The target is a STAS domain-containing protein from Sporosarcina.

Target sequence: MAGIEILDNGILIVTLRGELDNHQANQIRTHISTSIFTGQVRAIIWNLEGLGFMDSAGIGLILGRMRDLVPSNGETLILNPTPTMEKIFNFSGLGSTIRHCTVDKAIGEIGGVLHEQ

Starting minibinder sequence: SLEEILEELKKMRQDVLDEIFAVEDLLAAGDGEIEETLIEIQKTLINILMIVGELIEEVEKAMQ

Predicted structure:
Amino acid sequence: MAGIEILDNGILIVTLRGELDNHQANQIRTHISTSIFTGQVRAIIWNLEGLGFMDSAGIGLILGRMRDLVPSNGETLILNPTPTMEKIFNFSGLGSTIRHCTVDKAIGEIGGVLHEQ
Amino acid sequence: SLEEILEELKKMRQDVLDEIFAVEDLLAAGDGEIEETLIEIQKTLINILMIVGELIEEVEKAMQ
């Protein structure tokens, strides 16, 4: 089950739990892509702590939305992936976005970066 | 040489990533007619990425 929350400062928190199938990934993809395109979202925190399995559509979802943020210098953090998921993200070049911390700590980290602009 | 093999593998990894991004663009466009095919292609591309990544690790280990 996925939870999506947008904060007043443009940080989007996506919480993924259990298993993410292709249908759920597609629905999330469209919503998030539209929010980035309209300027509502400037950073995304992917909270994976409760996620035991992610198929290829979930990986593509995260990769694509990170790329969507590049033109606006938007930030991506990936929180608490399983070791298997972490390996996939490392091979994709996303290792520097991985954190093992709470959502609140991640919000604080991104808040500092956004203010420096 | 191992160095040449490593460079070719890194190029392959980037090519696979570029294709994953291309498939993701098509999925974001929301064409339901080809959605299942795109998902299967993406699954295969992710598997290839993992294989290439593991090969890069093996070559880097051998160069140590």

All structures here are predicted, and every outcome is computed from their interfaces rather than measured.

The first round makes the edit I39->Y in the binder's second helix, and the design ranks higher. Isoleucine rests only against target N22. Tyrosine also reaches target N26 and A57, and forms hydrogen bonds with N26, R29 and the backbone of N22. A ring tipped with a hydroxyl appears to suit this largely polar patch. The variant becomes the template, the running best on which further edits are made.

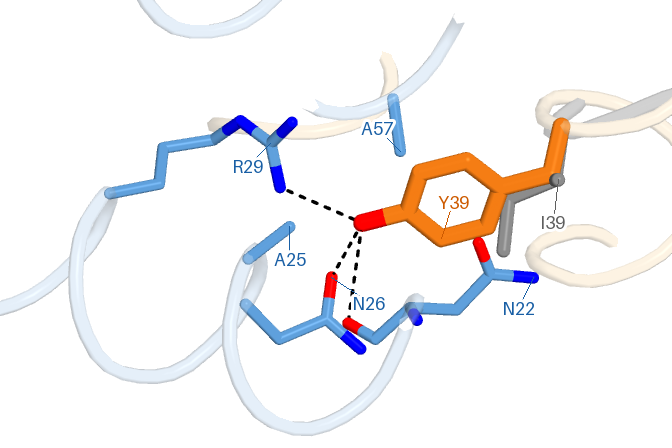
I39->Y beside target N22, N26, R29 and A57, with the old side chain gray, the new one orange and target residues blue. Here and below, any dashes link polar atoms that lie close in one sampled model; the discussion ignores those that don't recur across predictions.

With F21->W + Y39->S, the design ranks far lower. Tryptophan, in the first helix, lies against target L63 and R67 just as phenylalanine does. Serine still touches target N22 but gives up the tyrosine's hydrogen bonds and its packing with N26 and A57. The contacts point toward position 39, although this round cannot separate the edits.

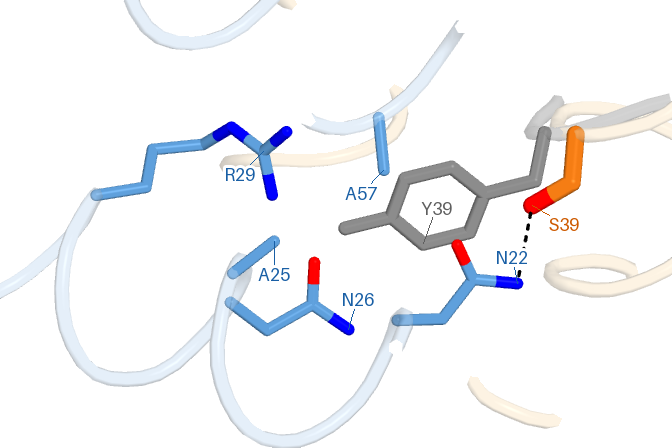
Y39->S with target N22, A25, N26, R29 and A57.

M50->I + E54->Q, both in the second helix, comes out ahead in the prediction. Isoleucine keeps methionine's hydrophobic partners, target I88 and F91, while glutamine stays against F91 but loses the salt bridge to target K87. Nearby packing rearranges: binder L17 moves from target S92 to L63, where binder I20 joins it, and binder L49 settles against S92. A better hydrophobic fit may outweigh the lost charge pair, though neither edit can claim the credit alone. Both enter the template.

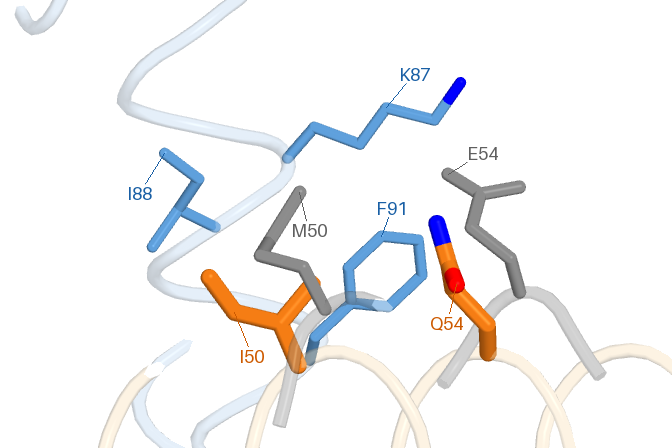
M50->I + E54->Q with target K87, I88 and F91.

The next round, T37->E + Q42->M, leaves the ranking about level. Position 37 of the second helix has no lasting contact with the target as either residue. At 42, glutamine only grazes target S56, A57 and G60, whereas methionine lies against S56 and G60. The added contact brings no evident benefit, and the template is unchanged.

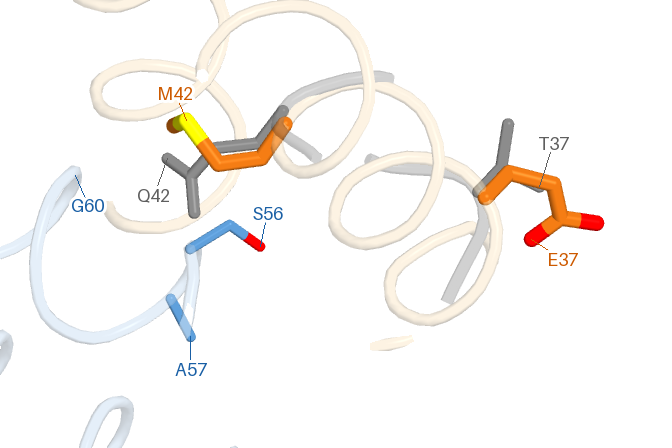
T37->E + Q42->M with target S56, A57 and G60.

R13->K + L49->E, one edit in each helix, falls far behind the template. Lysine gains a hydrogen bond to the backbone of target F91, which arginine only brushes. Glutamate keeps leucine's contact with target S92 and adds a hydrogen bond to it, while binder I20 loses its packing against target L63. A plausible reading is that stripping water from a carboxylate at a leucine's site costs more than the new bonds repay, but the lysine may contribute too.

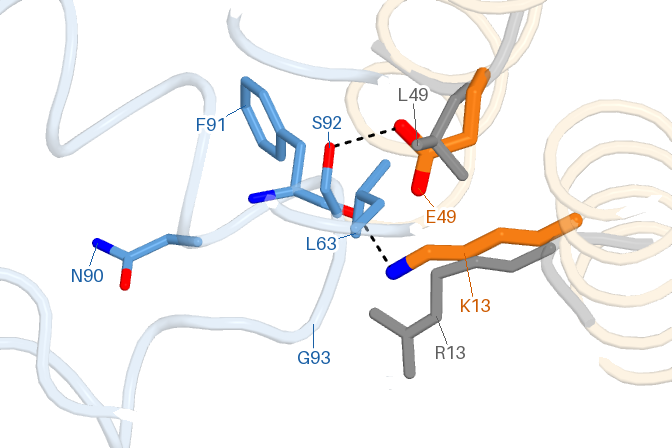
R13->K + L49->E with target L63, N90, F91, S92 and G93.

After I20->L + I50->M, the design ranks far lower. In the first helix, leucine only skims target L63, where isoleucine sits firmly. The restored methionine touches target K87 as well as I88 and F91, but binder Q54 loses F91, and binder L17 slips from L63 back to target S92. Much of the earlier repacking is thus undone, suggesting that side-chain shape matters here even when hydrophobic character is preserved.

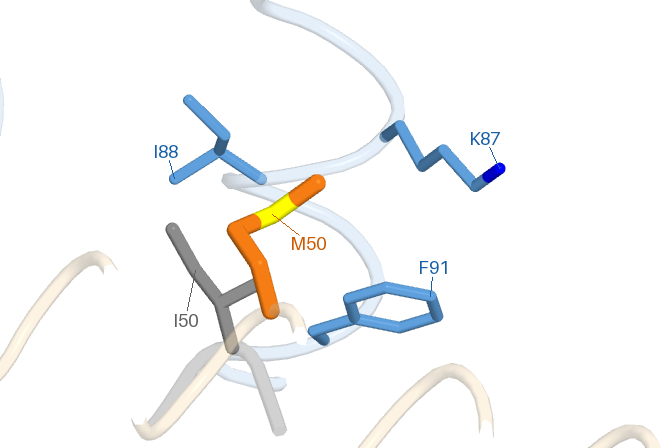
I50->M with target K87, I88 and F91.

The single edit I46->V, in the middle of the second helix, ranks about even with the template. Valine is a carbon smaller but has the same branching near the backbone, and it still meets target S56 and I59. The extra carbon seems to matter little. The template keeps isoleucine.

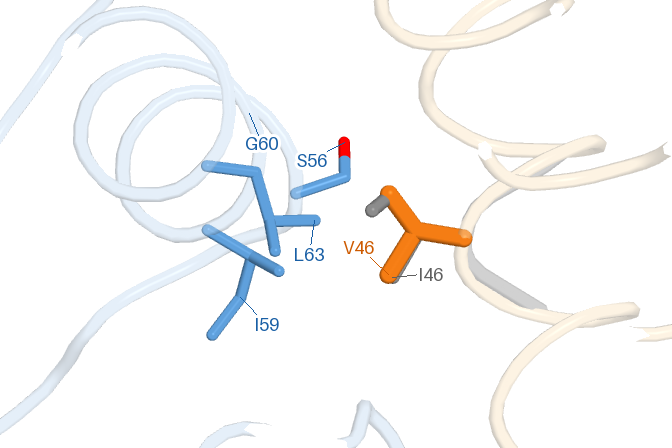
I46->V with target S56, I59, G60 and L63.

A28->D + K43->A comes out behind in the prediction. Aspartate, late in the first helix, retains alanine's contact with target R29 and gains a salt bridge to R65, but also approaches the negative charge of target D68. In the second helix, shortening lysine to alanine removes most of the contact with target S56. Repulsion, lost packing or both could outweigh the new bridge.

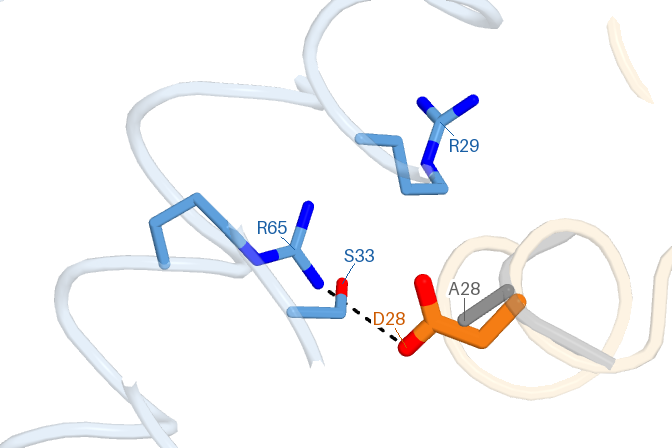
A28->D with target R29, S33 and R65.

Combining Y39->S + G53->A in the second helix puts the design far behind. Serine again keeps only target N22, losing the hydrogen bonds to N26 and R29. Alanine sets a methyl group against target F91, which glycine hardly reaches. The binder also shifts on the target: its L17 and I20 lose their packing with target L63, and its E24 loses a hydrogen bond to the backbone of target L61. Either edit could drive the movement.

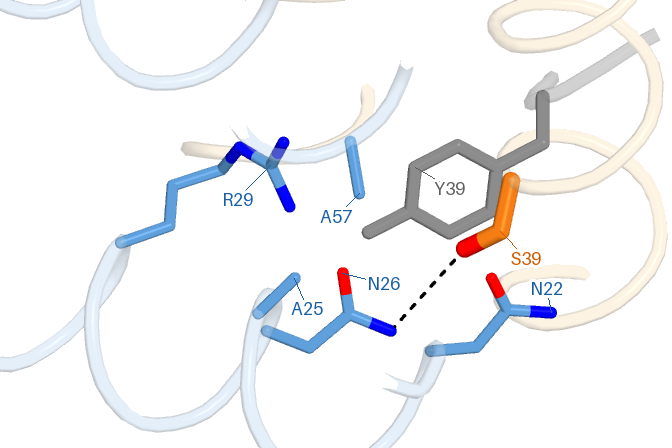
The Y39->S edit near target N22, N26, R29 and A57.

E24->Q, in the first helix, ranks lower. Glutamate forms salt bridges with target R29 and R65, hydrogen-bonds to the backbone of L61 and lies over G60 and G64. Glutamine still covers these glycines and finds hydrogen bonds to R65 and the G60 backbone, but a neutral amide cannot form salt bridges. Since the side chains are nearly the same size, the charge is probably what matters. New hydrogen bonds from binder L27, E36 and Q42 do not make up the difference.

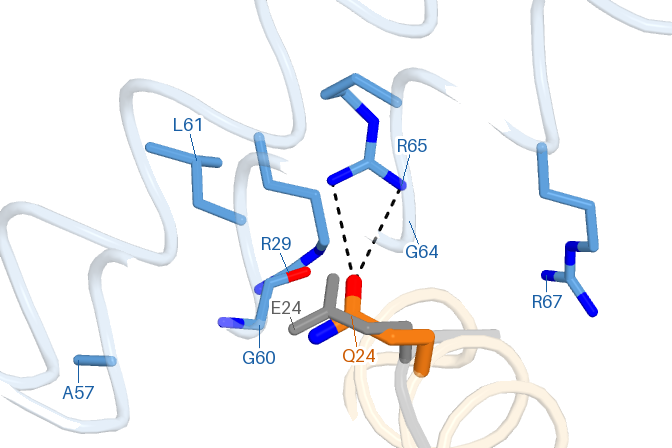
E24->Q with target R29, G60, L61, G64 and R65.

The prediction places L17->F + K43->L behind the template. In the first helix, phenylalanine keeps leucine's contact with target L63 and extends to S92. At 43, leucine meets target S56 as lysine does, and binder Q42 now rests there too. These contacts do not explain the decline.

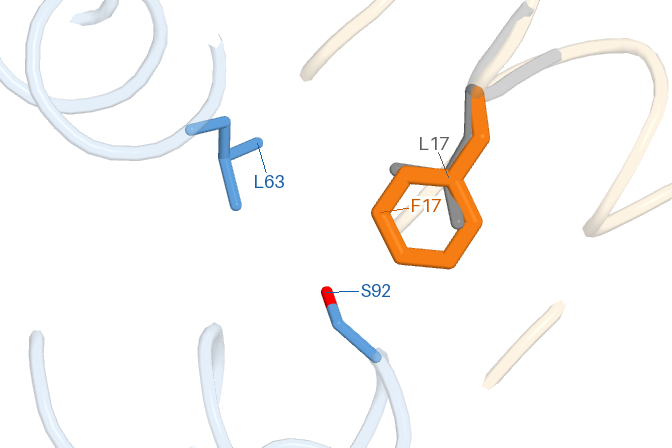
L17->F with target L63 and S92.

With E24->S + E35->S, the variant ranks far lower. In the template, binder E24 pairs with target R29 and R65, and E35, early in the second helix, hydrogen-bonds to target N26. The variant cannot be placed reliably on the target, so its contacts are unknown. Short, neutral serines presumably fail to replace these interactions, though the share owed to each edit is uncertain.

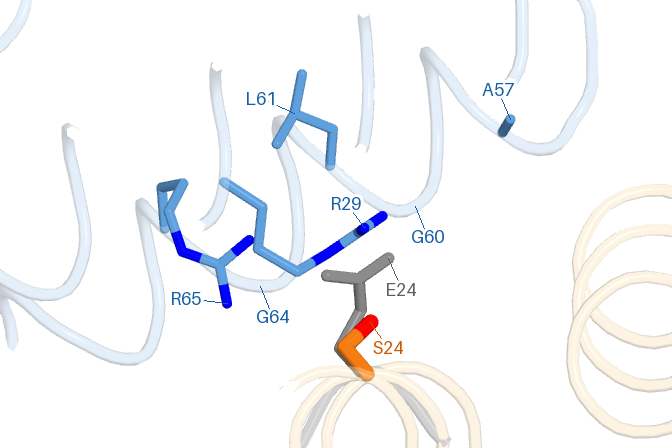
E24->S laid onto the earlier design's pose, with target R29, G60, L61, G64 and R65.

I20->V makes no appreciable difference to the ranking. Isoleucine sits against target L63, while the smaller valine only lightly touches L63 and G60. Loosening this contact thus appears tolerable, so the similar loosening in I20->L + I50->M is unlikely to explain that large drop by itself. The template retains I20.

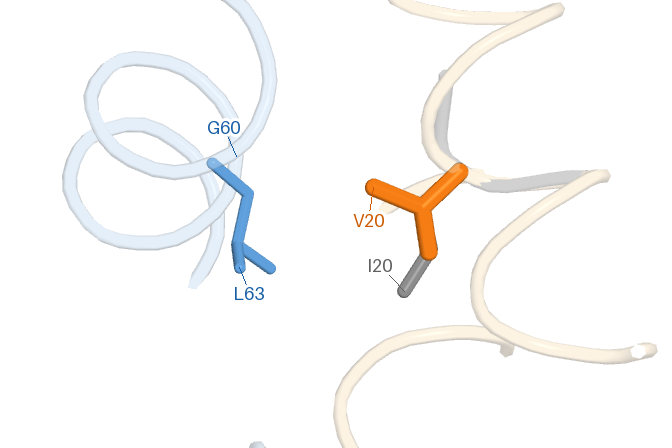
I20->V with target G60 and L63.

Made alone, Y39->S comes out far behind in the prediction. Serine scarcely reaches target N22 and N26, and the tyrosine's packing and hydrogen bonds disappear. Farther away, binder I20 and I50 lose their packing with target L63 and F91, respectively. Removing the tyrosine is therefore enough for a large decline, and the earlier rounds containing this edit say little about F21->W or G53->A.

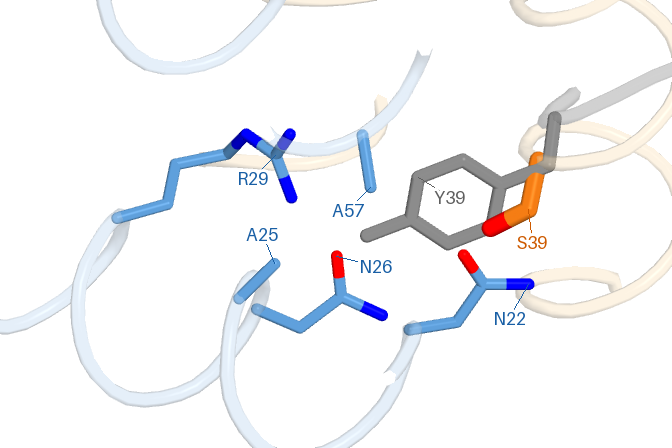
Y39->S among target N22, A25, N26, R29 and A57.

Y39->E + Q54->V, toward opposite ends of the second helix, ranks lower. Glutamate preserves the contact with target N22 and a hydrogen bond to N26, but lacks tyrosine's bond to R29 and its packing with N26 and A57. Valine meets target F91 as glutamine does. The decline is milder than with serine at 39, perhaps because glutamate does part of the tyrosine's job, although the second edit clouds the comparison.

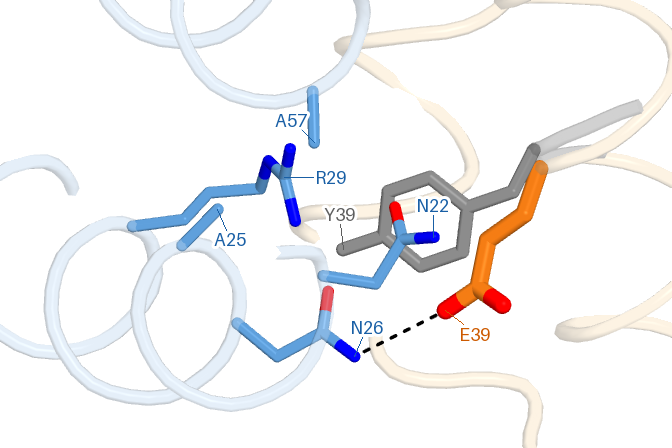
Y39->E with target N22, N26, R29 and A57.

In the first helix, F21->L + L27->A leaves the design far behind. The smaller side chains keep their partners, target L63 and R67 for position 21 and target R29 for position 27. Around them, however, binder G32, E33 and I34 make new contacts, binder E35 and Y39 lose their hydrogen bonds to target N26, and binder I20 loosens from L63. The bulk of one or both original residues may help hold the helices in position.

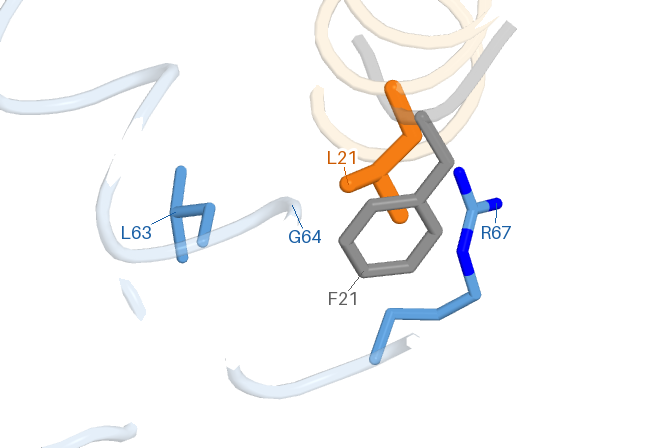
F21->L with target L63, G64 and R67.

Q42->E + E57->Q, both in the second helix, ranks higher. Before and after, position 42 only grazes target S56, A57 and G60, and position 57 only brushes target F91. The pair moves a negative charge along the helix without altering the net charge, but the contacts offer no explanation for the gain. Both edits are kept.

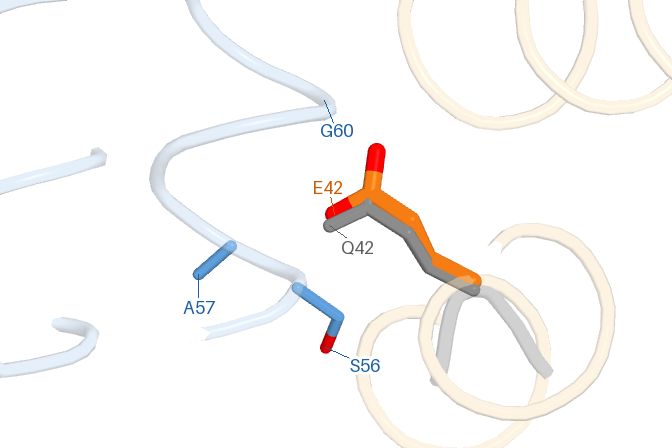
Q42->E with target S56, A57 and G60.

The best design overall carries I39->Y + Q42->E + M50->I + E54->Q + E57->Q. It ranks far higher than the starting minibinder, and its interface is predicted with confidence.

Final sequence: SLEEILEELKKMRQDVLDEIFAVEDLLAAGDGEIEETLYEIEKTLINILIIVGQLIQEVEKAMQ

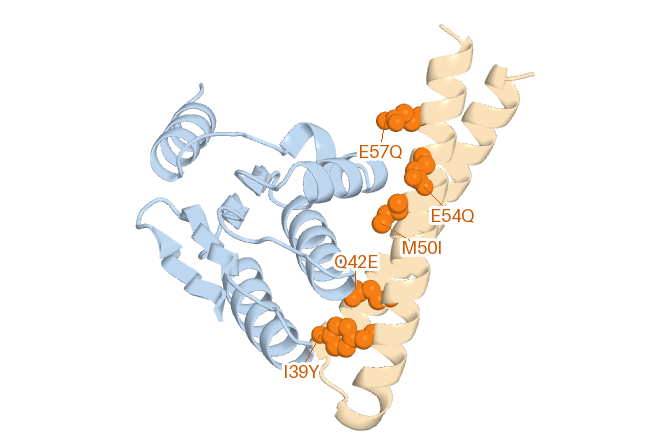
The final complex, with the target pale blue, the binder pale orange and side chains that differ from the start as orange spheres.

Against this target, the predictions favor a binder with polar anchors beside a closely fitted hydrophobic surface. The clearest preferences are tyrosine at 39, which packs and hydrogen-bonds in the patch formed by target N22, N26, R29 and A57, and glutamate at 24, whose charge meets target R29 and R65. Binder E35 and D25 add polar contacts with target N26 and R67, respectively.

The remaining preferences rest mostly on paired edits and are less certain. The favored arrangement has binder L17, I20 and F21 around target L63, binder L27 and a small A28 against target R29, and binder K43 and I46 over target S56. Farther along, it has an uncharged L49 at target S92, and I50 with a neutral Q54 on the patch formed by target I88 and F91. Binder E42 and Q57 are favored together despite little contact, and valine is tolerated at either 20 or 46.

The predictions argue most directly against shrinking binder residue 39 to serine or neutralizing 24. More tentatively, they discourage acidic residues at 28 or 49, smaller side chains at 21 and 27 together, leucine at 20 combined with methionine at 50, and replacing K43. An added hydrogen bond or salt bridge does not by itself ensure stronger predicted binding, so each needs weighing against the packing and charge pairing it disturbs.